# Mutating a nanobody against an MGMT family protein

The target was an MGMT family protein from Ignisphaera aggregans.

Target sequence: MPITVIEIYRNNILVRKALYEDLKELIYTLVQLIPIGHVVTYSDIAKILGINPRLVGIILSKNNQPIIIPCHRVISSKGLGGYTLLGKKALNLKNELLQIESRGRIAKINLCDYLGLNKLCERHRKL

Starting nanobody, numbered sequentially: QVQLVESGGGLAQAGGSLRLSCAASGRISDDYDDAWFRQPPGKEREFVAAGNKKGVYDYYADSVKGRFTISRDNAKNTVYLQMNSLKPEDTAVYYCAALPWDGDDDDDDDDYWGQGTQVTVSS

Predicted complex (target, then binder):
């Protein structure tokens, strides 16, 4: 199901399908909601948006505000995944940030549960 | 190992059209999405379009919205990018990709990428 955007301007309402820039804004907003000391997976974010987890990863790799948008809190199911800082890979920094934030006890959360979005996430997983 | 090969690139005039094809050497799982990226001269690779193999939804970069259309012929293992109303700014190397839904792994070993096809749009 494609994401719908509602725009309000000049006292008019426009309803349209989400574009790539809308997805980028939503992904960055969702990442900012991940509490310190916790991590989610790319798939956790993708379920909320109904998009491919690799697209989530590609969008997060372009993050130019790493302190404000804590993309280091997004990991793969098999490990840390990637992390890009100023256009360069920085996996050691990702691990260090997570260890500091969690005091050595990284906690994974289910983002759909945390945000109360389970019905939406189930709809996006199922046809 | 499945390989993706782009074709249909070349020289076009501004306002013209091109259709890119991306042929896969074998079947790719329905758990993969299809995507197009491009790399303009001297710039980073940027997103163009993506969608699932069932055609339920497609996403487009703002710069190509309304001009480009992603489509697919699953029986031929082929993805298309119809490019209309071309502009000089569309000049780039275009890459097709197949991206797995099992993308919790940030390892790109499961991605399929083509080698790219040049599109040049003159004024």
């Amino acid at each position: 199901m494609p994401i719908t955007v509602i725009e309000i301007y000049r006292n008019n309402i426009l309803v349209r399908k989400a574009l790539y820039e809308d997805l980028k804004e939503l992904i960055y907003t969702l990442v900012q909601l991940i509490p310190i000391g916790h991590v989610v997976t790319y798939s956790d974010i993708a379920k909320i948006l109904g998009i491919n987890p690799r697209l989530v990863g590609i969008i997060l790799s372009k993050n130019n505000q790493p302190i404000i948008i804590p993309c280091h809190r997004v990991i793969s199911s098999k490990g840390l995944g990637g992390y890009t800082l100023l256009g360069k890979k920085a996996l050691n920094l990702k691990n260090e940030l997570l260890q500091i934030e969690s005091r050595g006890r990284i906690a994974k959360i289910n983002l759909c549960d945390y945000l109360g979005l389970n019905k939406l996430c189930e709809r996006h997983r199922k046809l | 190992q499945v390989q993706l090969v782009e074709s249909g690139g070349g020289l076009a005039q501004a306002g013209g059209s091109l259709r890119l094809s991306c042929a896969a050497s074998g079947r790719i799982s329905d758990d993969y999405d299809d995507a197009w990226f491009r790399q303009p001269p001297g710039k980073e690779r940027e997103f163009v379009a993506a969608g699932n193999k069932k055609g339920v939804y497609d996403y487009y970069a703002d710069s190509v919205k309304g001009r480009f259309t992603i489509s697919r012929d699953n029986a031929k293992n082929t993805v298309y990018l119809q490019m209309n109303s071309l502009k000089p700014e569309d000049t780039a190397v275009y890459y097709c990709a197949a991206l797995p839904w099992d993308g919790d792994d940030d390892d790109d070993d499961d991605d399929y990428w083509g080698q790219g096809t040049q599109v040049t749009v003159s004024s």

All structures and binding changes here were predicted by a computational model, and none were measured.

1. The first mutant combined V56G in CDR2 with D105V in CDR3. V56 had no stable contact, and D105 only grazed target R54, S76 and S77. Relative to the starting design, the pair made a better predicted binder, which became the reference. V105 packed against target Y42, and binder N52 gained a hydrogen bond to the target's G50 backbone. Either mutation could have been responsible.

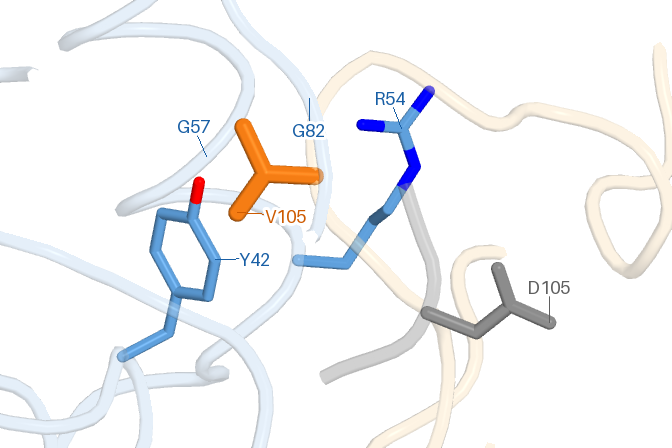
D105V near target Y42, R54, G57 and G82, with the old side chain gray, the new one orange and target residues blue. Each close-up shows one of several predicted models, with close polar atoms joined by dashes; the discussion ignores those that don't recur across predictions.

2. D33E changed a CDR1 aspartate that hydrogen-bonded to target N52, and G55V a CDR2 glycine that brushed target M1 and L127. Carrying both, the nanobody was predicted to attach far less firmly, so the reference stayed. V55 packed on L127, but E33 lost the hydrogen bond, perhaps because glutamate was too long.

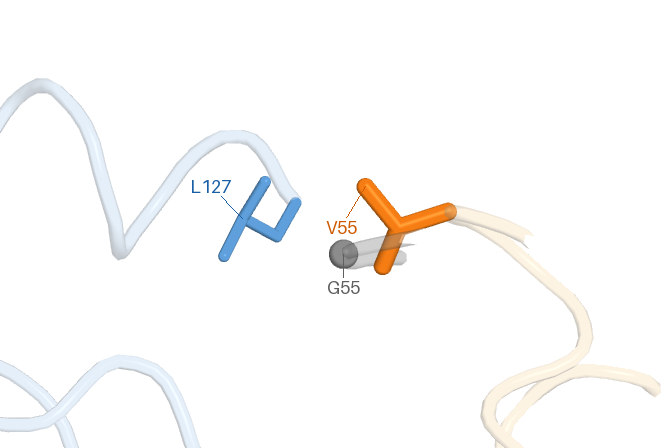
G55V beside target L127.

3. D33V replaced the same aspartate, while D107V replaced a CDR3 residue at the edge of target R54. Together they severely compromised predicted affinity and were dropped. The model could not place the nanobody reliably. Valine's inability to hydrogen-bond through its side chain at 33 was one possible cause.

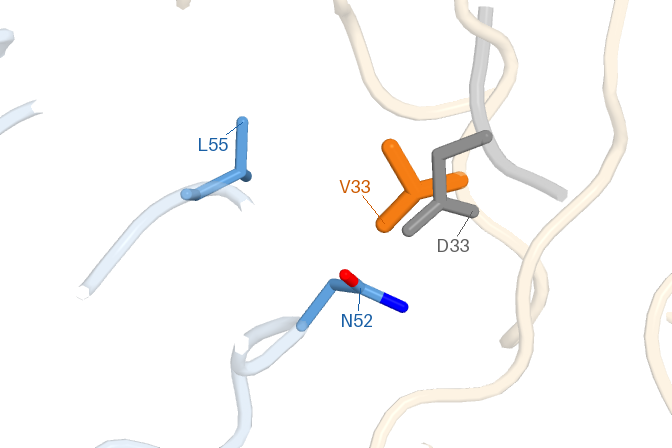
D33V with target N52 and L55.

4. This mutant carried N52H, K54E and Y59T in CDR2, plus L99P in CDR3. Binder N52 had bonded to the target's G50 backbone, K54 had packed on target L127, and Y59 on L23 and I51. L99 had touched target R54 and I58 and bonded to N52 through its backbone. Computationally, the mutant bound very unfavorably compared with the reference and was discarded. No trustworthy pose emerged. Proline lacks a backbone NH, which may have mattered, but any of the four could have contributed.

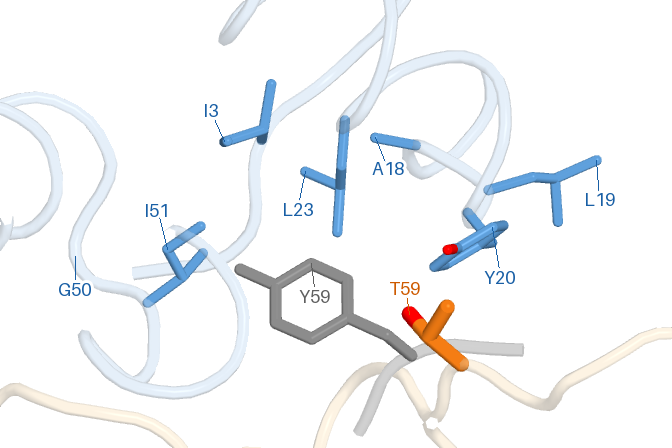
Y59T among target A18, L19, Y20, L23 and I51.

5. Y57N in CDR2 came with L99V, P100G and D106E in CDR3. Y57 had rested on target P2 and L99 on R54 and I58, while P100 skimmed N52 and R54, and D106 skimmed G82. The model marked this as probably a worse binder, and it was not kept. N57 bonded to the target's A18 backbone, G100 bonded to N52, and E106 packed on G82. The shorter V99 lost I58, although the contacts did not clearly explain the decline.

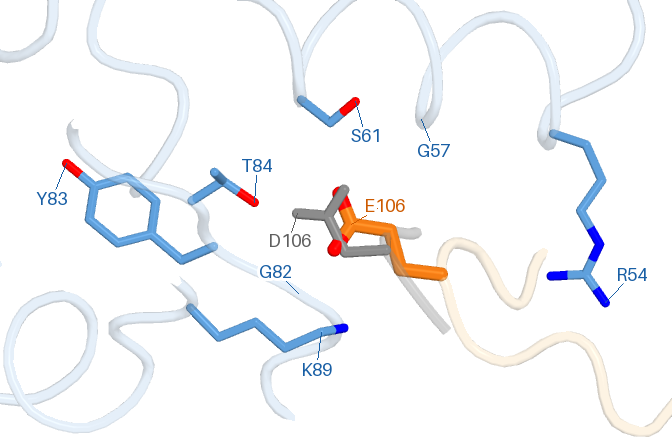
D106E near target R54, G82, Y83 and T84.

6. Y57F and V105I altered residues that packed on target P2 and Y42, respectively. The predicted verdict was an impaired binder, leaving the reference in place. I105 reached further, to target G57, S76 and R54, and F57 added M1. Binder N52, however, lost its bond to target G50, so the extra packing may have come at the expense of CDR2's fit.

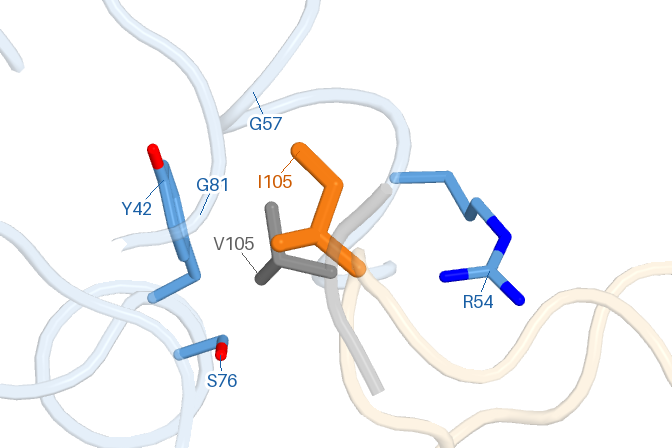
V105I with target Y42, R54, G57 and S76.

7. V105G removed the side chain resting on target Y42, and D107N neutralized the aspartate grazing target R54. The pair made a better predicted binder and became the reference. G105 touched the target only lightly, N107 made a backbone hydrogen bond to R54, and framework R45 regained one to target K62. Glycine's flexibility may have helped CDR3 settle against the R54 helix.

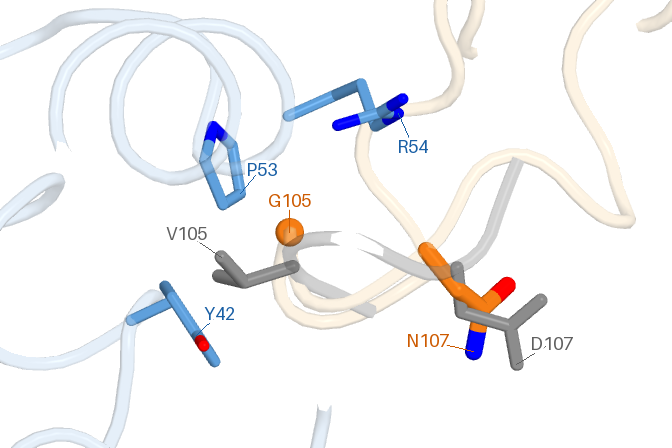
V105G and D107N beside target Y42, P53 and R54.

8. G55S changed the glycine near target M1 and L127, and Y59E the tyrosine covering target A18, L23 and I51. The mutant was expected to attach about as firmly as the reference, which was retained. S55 found no lasting partner, while E59 formed a salt bridge with target K17. Charge pairing plausibly offset the lost aromatic packing.

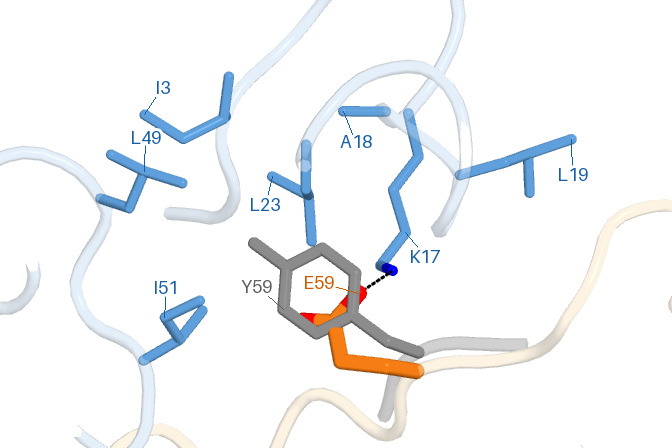
Y59E near target K17, A18, L23 and I51.

9. N52W and Y57F changed two CDR2 residues that both hydrogen-bonded to the target's G50 backbone, with Y57 also touching M1 and P2. Predicted affinity was compromised, and neither mutation was kept. W52 packed on target I51, N52 and L55, and F57 kept M1 and P2, but both bonds to G50 vanished. Nonpolar contact was apparently a poor substitute along this loop.

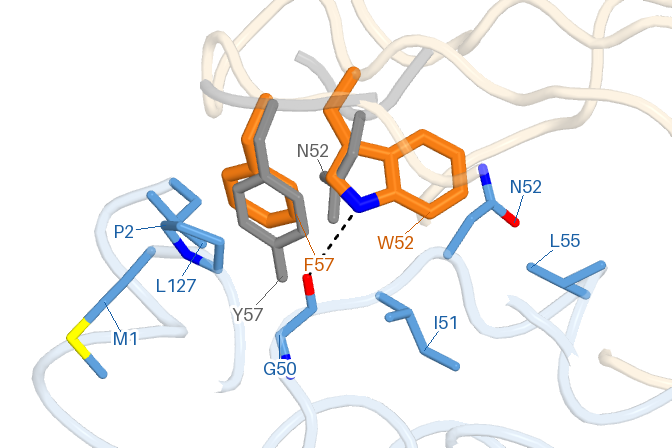
Y57F and N52W with target M1, P2, G50, I51 and N52.

10. L99Y enlarged the leucine touching target N52, R54 and I58, and D108K reversed a charge on the fringe of R54. In the model, the mutant bound comparably to the reference and did not replace it. Y99 packed on N52 and R54, and neighboring P100 took over the backbone bond to N52, possibly compensating. K108 remained peripheral.

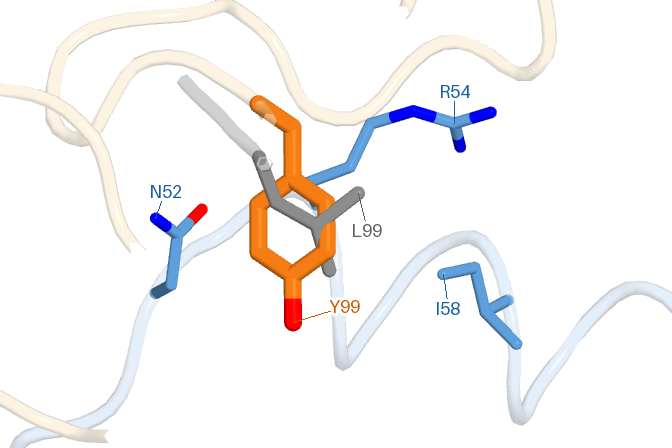
L99Y with target N52, R54 and I58.

11. D33I replaced the hydrogen-bond partner of target N52, and G105S the glycine lying lightly against target Y42, P53, R54 and G57. The prediction was a much worse binder, and it was set aside. As with D33V, no reliable pose was found, casting suspicion on branched nonpolar residues at 33.

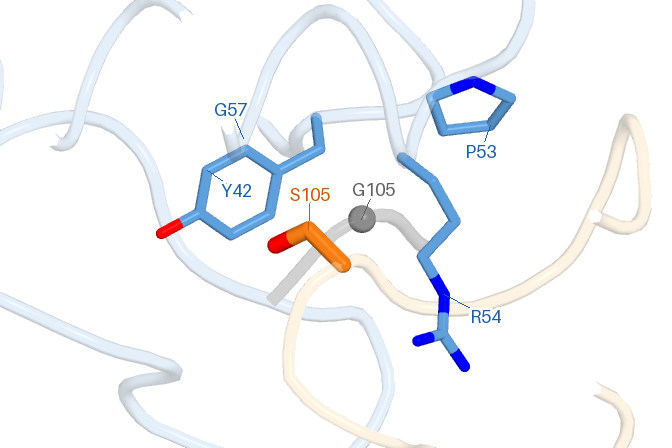
G105S near target Y42, P53, R54 and G57.

12. G55V and G105L added side chains to the glycines beside target L127 and Y42, respectively. The computed verdict was an equivalent binder, so the reference stood. V55 hardly met L127, while L105 packed on target Y42, P53 and R54 without evident benefit. G55V's tolerance here pointed to D33E as the likelier problem in mutant 2.

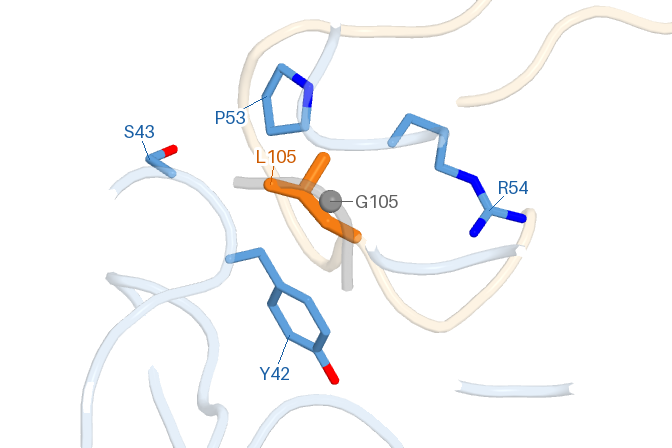
G105L with target Y42, S43, P53 and R54.

13. G55N, Y57F, L99I and D104N came together. G55 had brushed target M1 and L127, Y57 had bonded to G50, L99 had contacted N52, R54 and I58, and D104 had grazed Y42, S76 and K78. The set made a far poorer predicted binder and was dropped. N55 and F57 packed on target P2, and N104 just reached S77. The G50 bond at 57 and the I58 contact at 99 disappeared, echoing mutant 9 and perhaps explaining part of the loss.

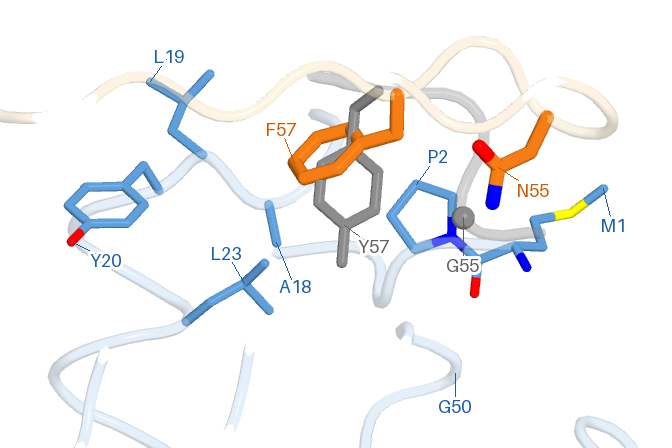
Y57F and G55N near target M1, P2, A18 and G50.

14. K54R and G55R changed CDR2 residues next to target L127. They came with P100S and N107D, at positions that had respectively packed on and hydrogen-bonded to target R54. This nanobody was predicted to attach more firmly and became the reference. Binder R54 bonded to the L127 backbone and R55 packed on that residue, while S100 and D107 made only light contact. Y57 shifted to target I51 and the N52 backbone, and the hydrogen bonds from binder D33 and N52 were lost. Long, positive side chains may have suited the target's C terminus, though neither was tested alone.

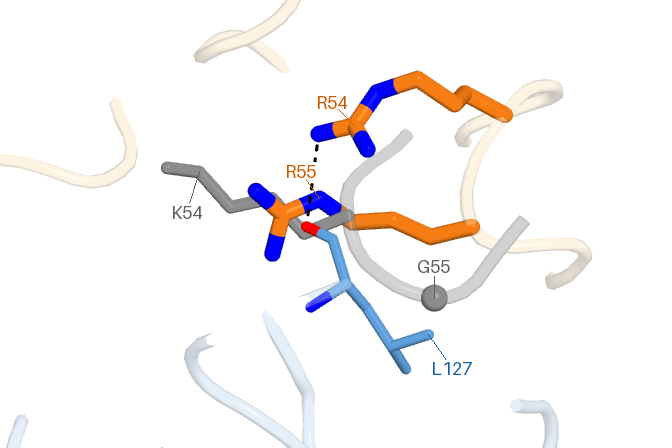
G55R and K54R beside target L127.

15. L99M and G105D changed residues with backbone bonds to target N52 and R54, respectively. Predicted affinity was conserved, and the reference remained. M99 kept its bond and added target L55, and D105 packed on Y42, but binder Y57 lost I51 and N52. The gains and losses seemed to cancel.

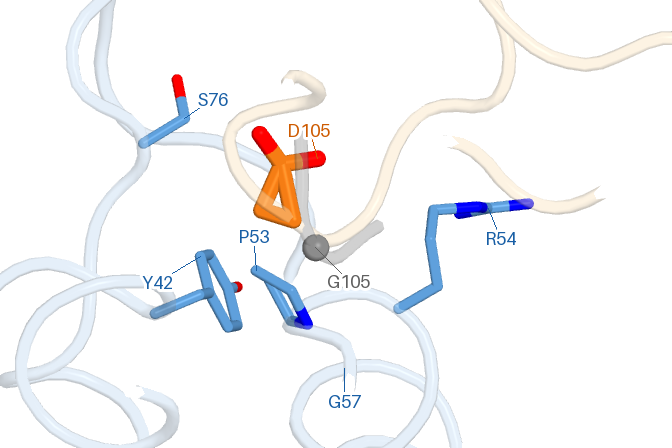
G105D near target Y42, P53, R54 and S76.

16. D33S accompanied W101F, D107A and D111E in CDR3. D33 had packed on target N52 and W101 on I51, N52 and P53, while D107 grazed R54 and D111 formed a salt bridge with it. Computationally, the mutant bound unfavorably compared with the reference and was not adopted. S33 hydrogen-bonded to N52, A107 stayed marginal and E111 preserved the salt bridge. The smaller F101 no longer reached P53, one possible reason for the decline.

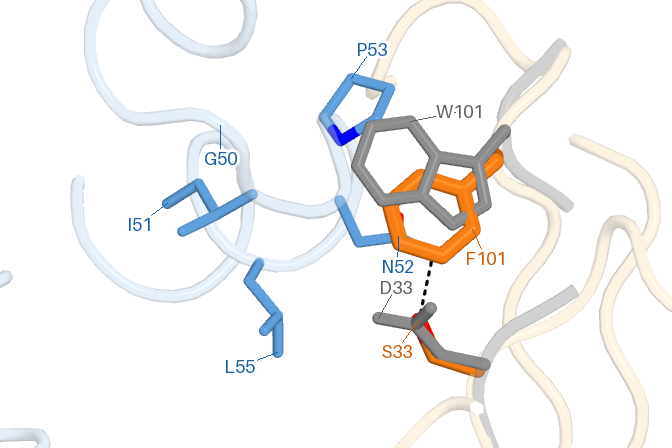
W101F and D33S with target I51, N52, P53 and L55.

The best design was mutant 14, carrying K54R, G55R, V56G, P100S and D105G relative to the start. It was predicted to bind far better than the starting nanobody, with moderate confidence in its interface.

Final sequence: QVQLVESGGGLAQAGGSLRLSCAASGRISDDYDDAWFRQPPGKEREFVAAGNKRRGYDYYADSVKGRFTISRDNAKNTVYLQMNSLKPEDTAVYYCAALSWDGDGDDDDDDYWGQGTQVTVSS

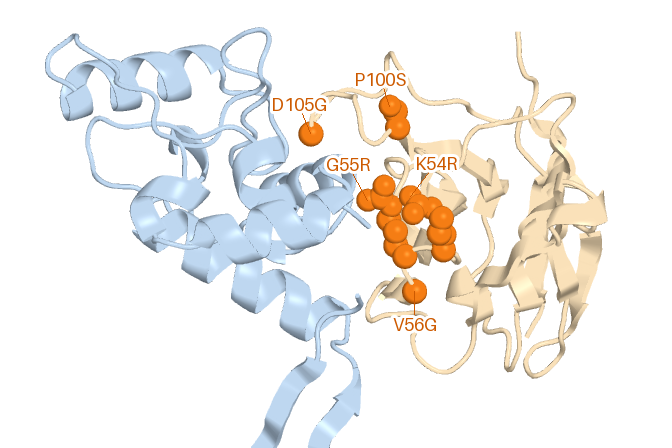
The final complex, with the target pale blue, the binder pale orange and side chains that differ from the start as orange spheres.

Because mutations always came in groups, the lessons are inferences. The predictions favored a binder that gripped the target's I51 to R54 stretch, with W101 covering I51, N52 and P53, L99 bonding to N52 and packing on R54, and an acidic residue at 111 pairing with R54. Around this, framework F37 and F47 covered target I58, Y59 lay on the patch around Y20, D106 met Y42 and G82, and arginines at 54 and 55 reached L127.

The predictions also favored keeping aspartate at 33 and tyrosine at 57, since every mutant that replaced either fared worse. Positions 59, 99 and 105 tolerated some substitutions, with glycine sufficient at 105. The changes to avoid were nonpolar or longer side chains at 33, loss of the hydroxyl at 57, and bulk that displaced hydrogen bonds to the target's G50 to N52 loop.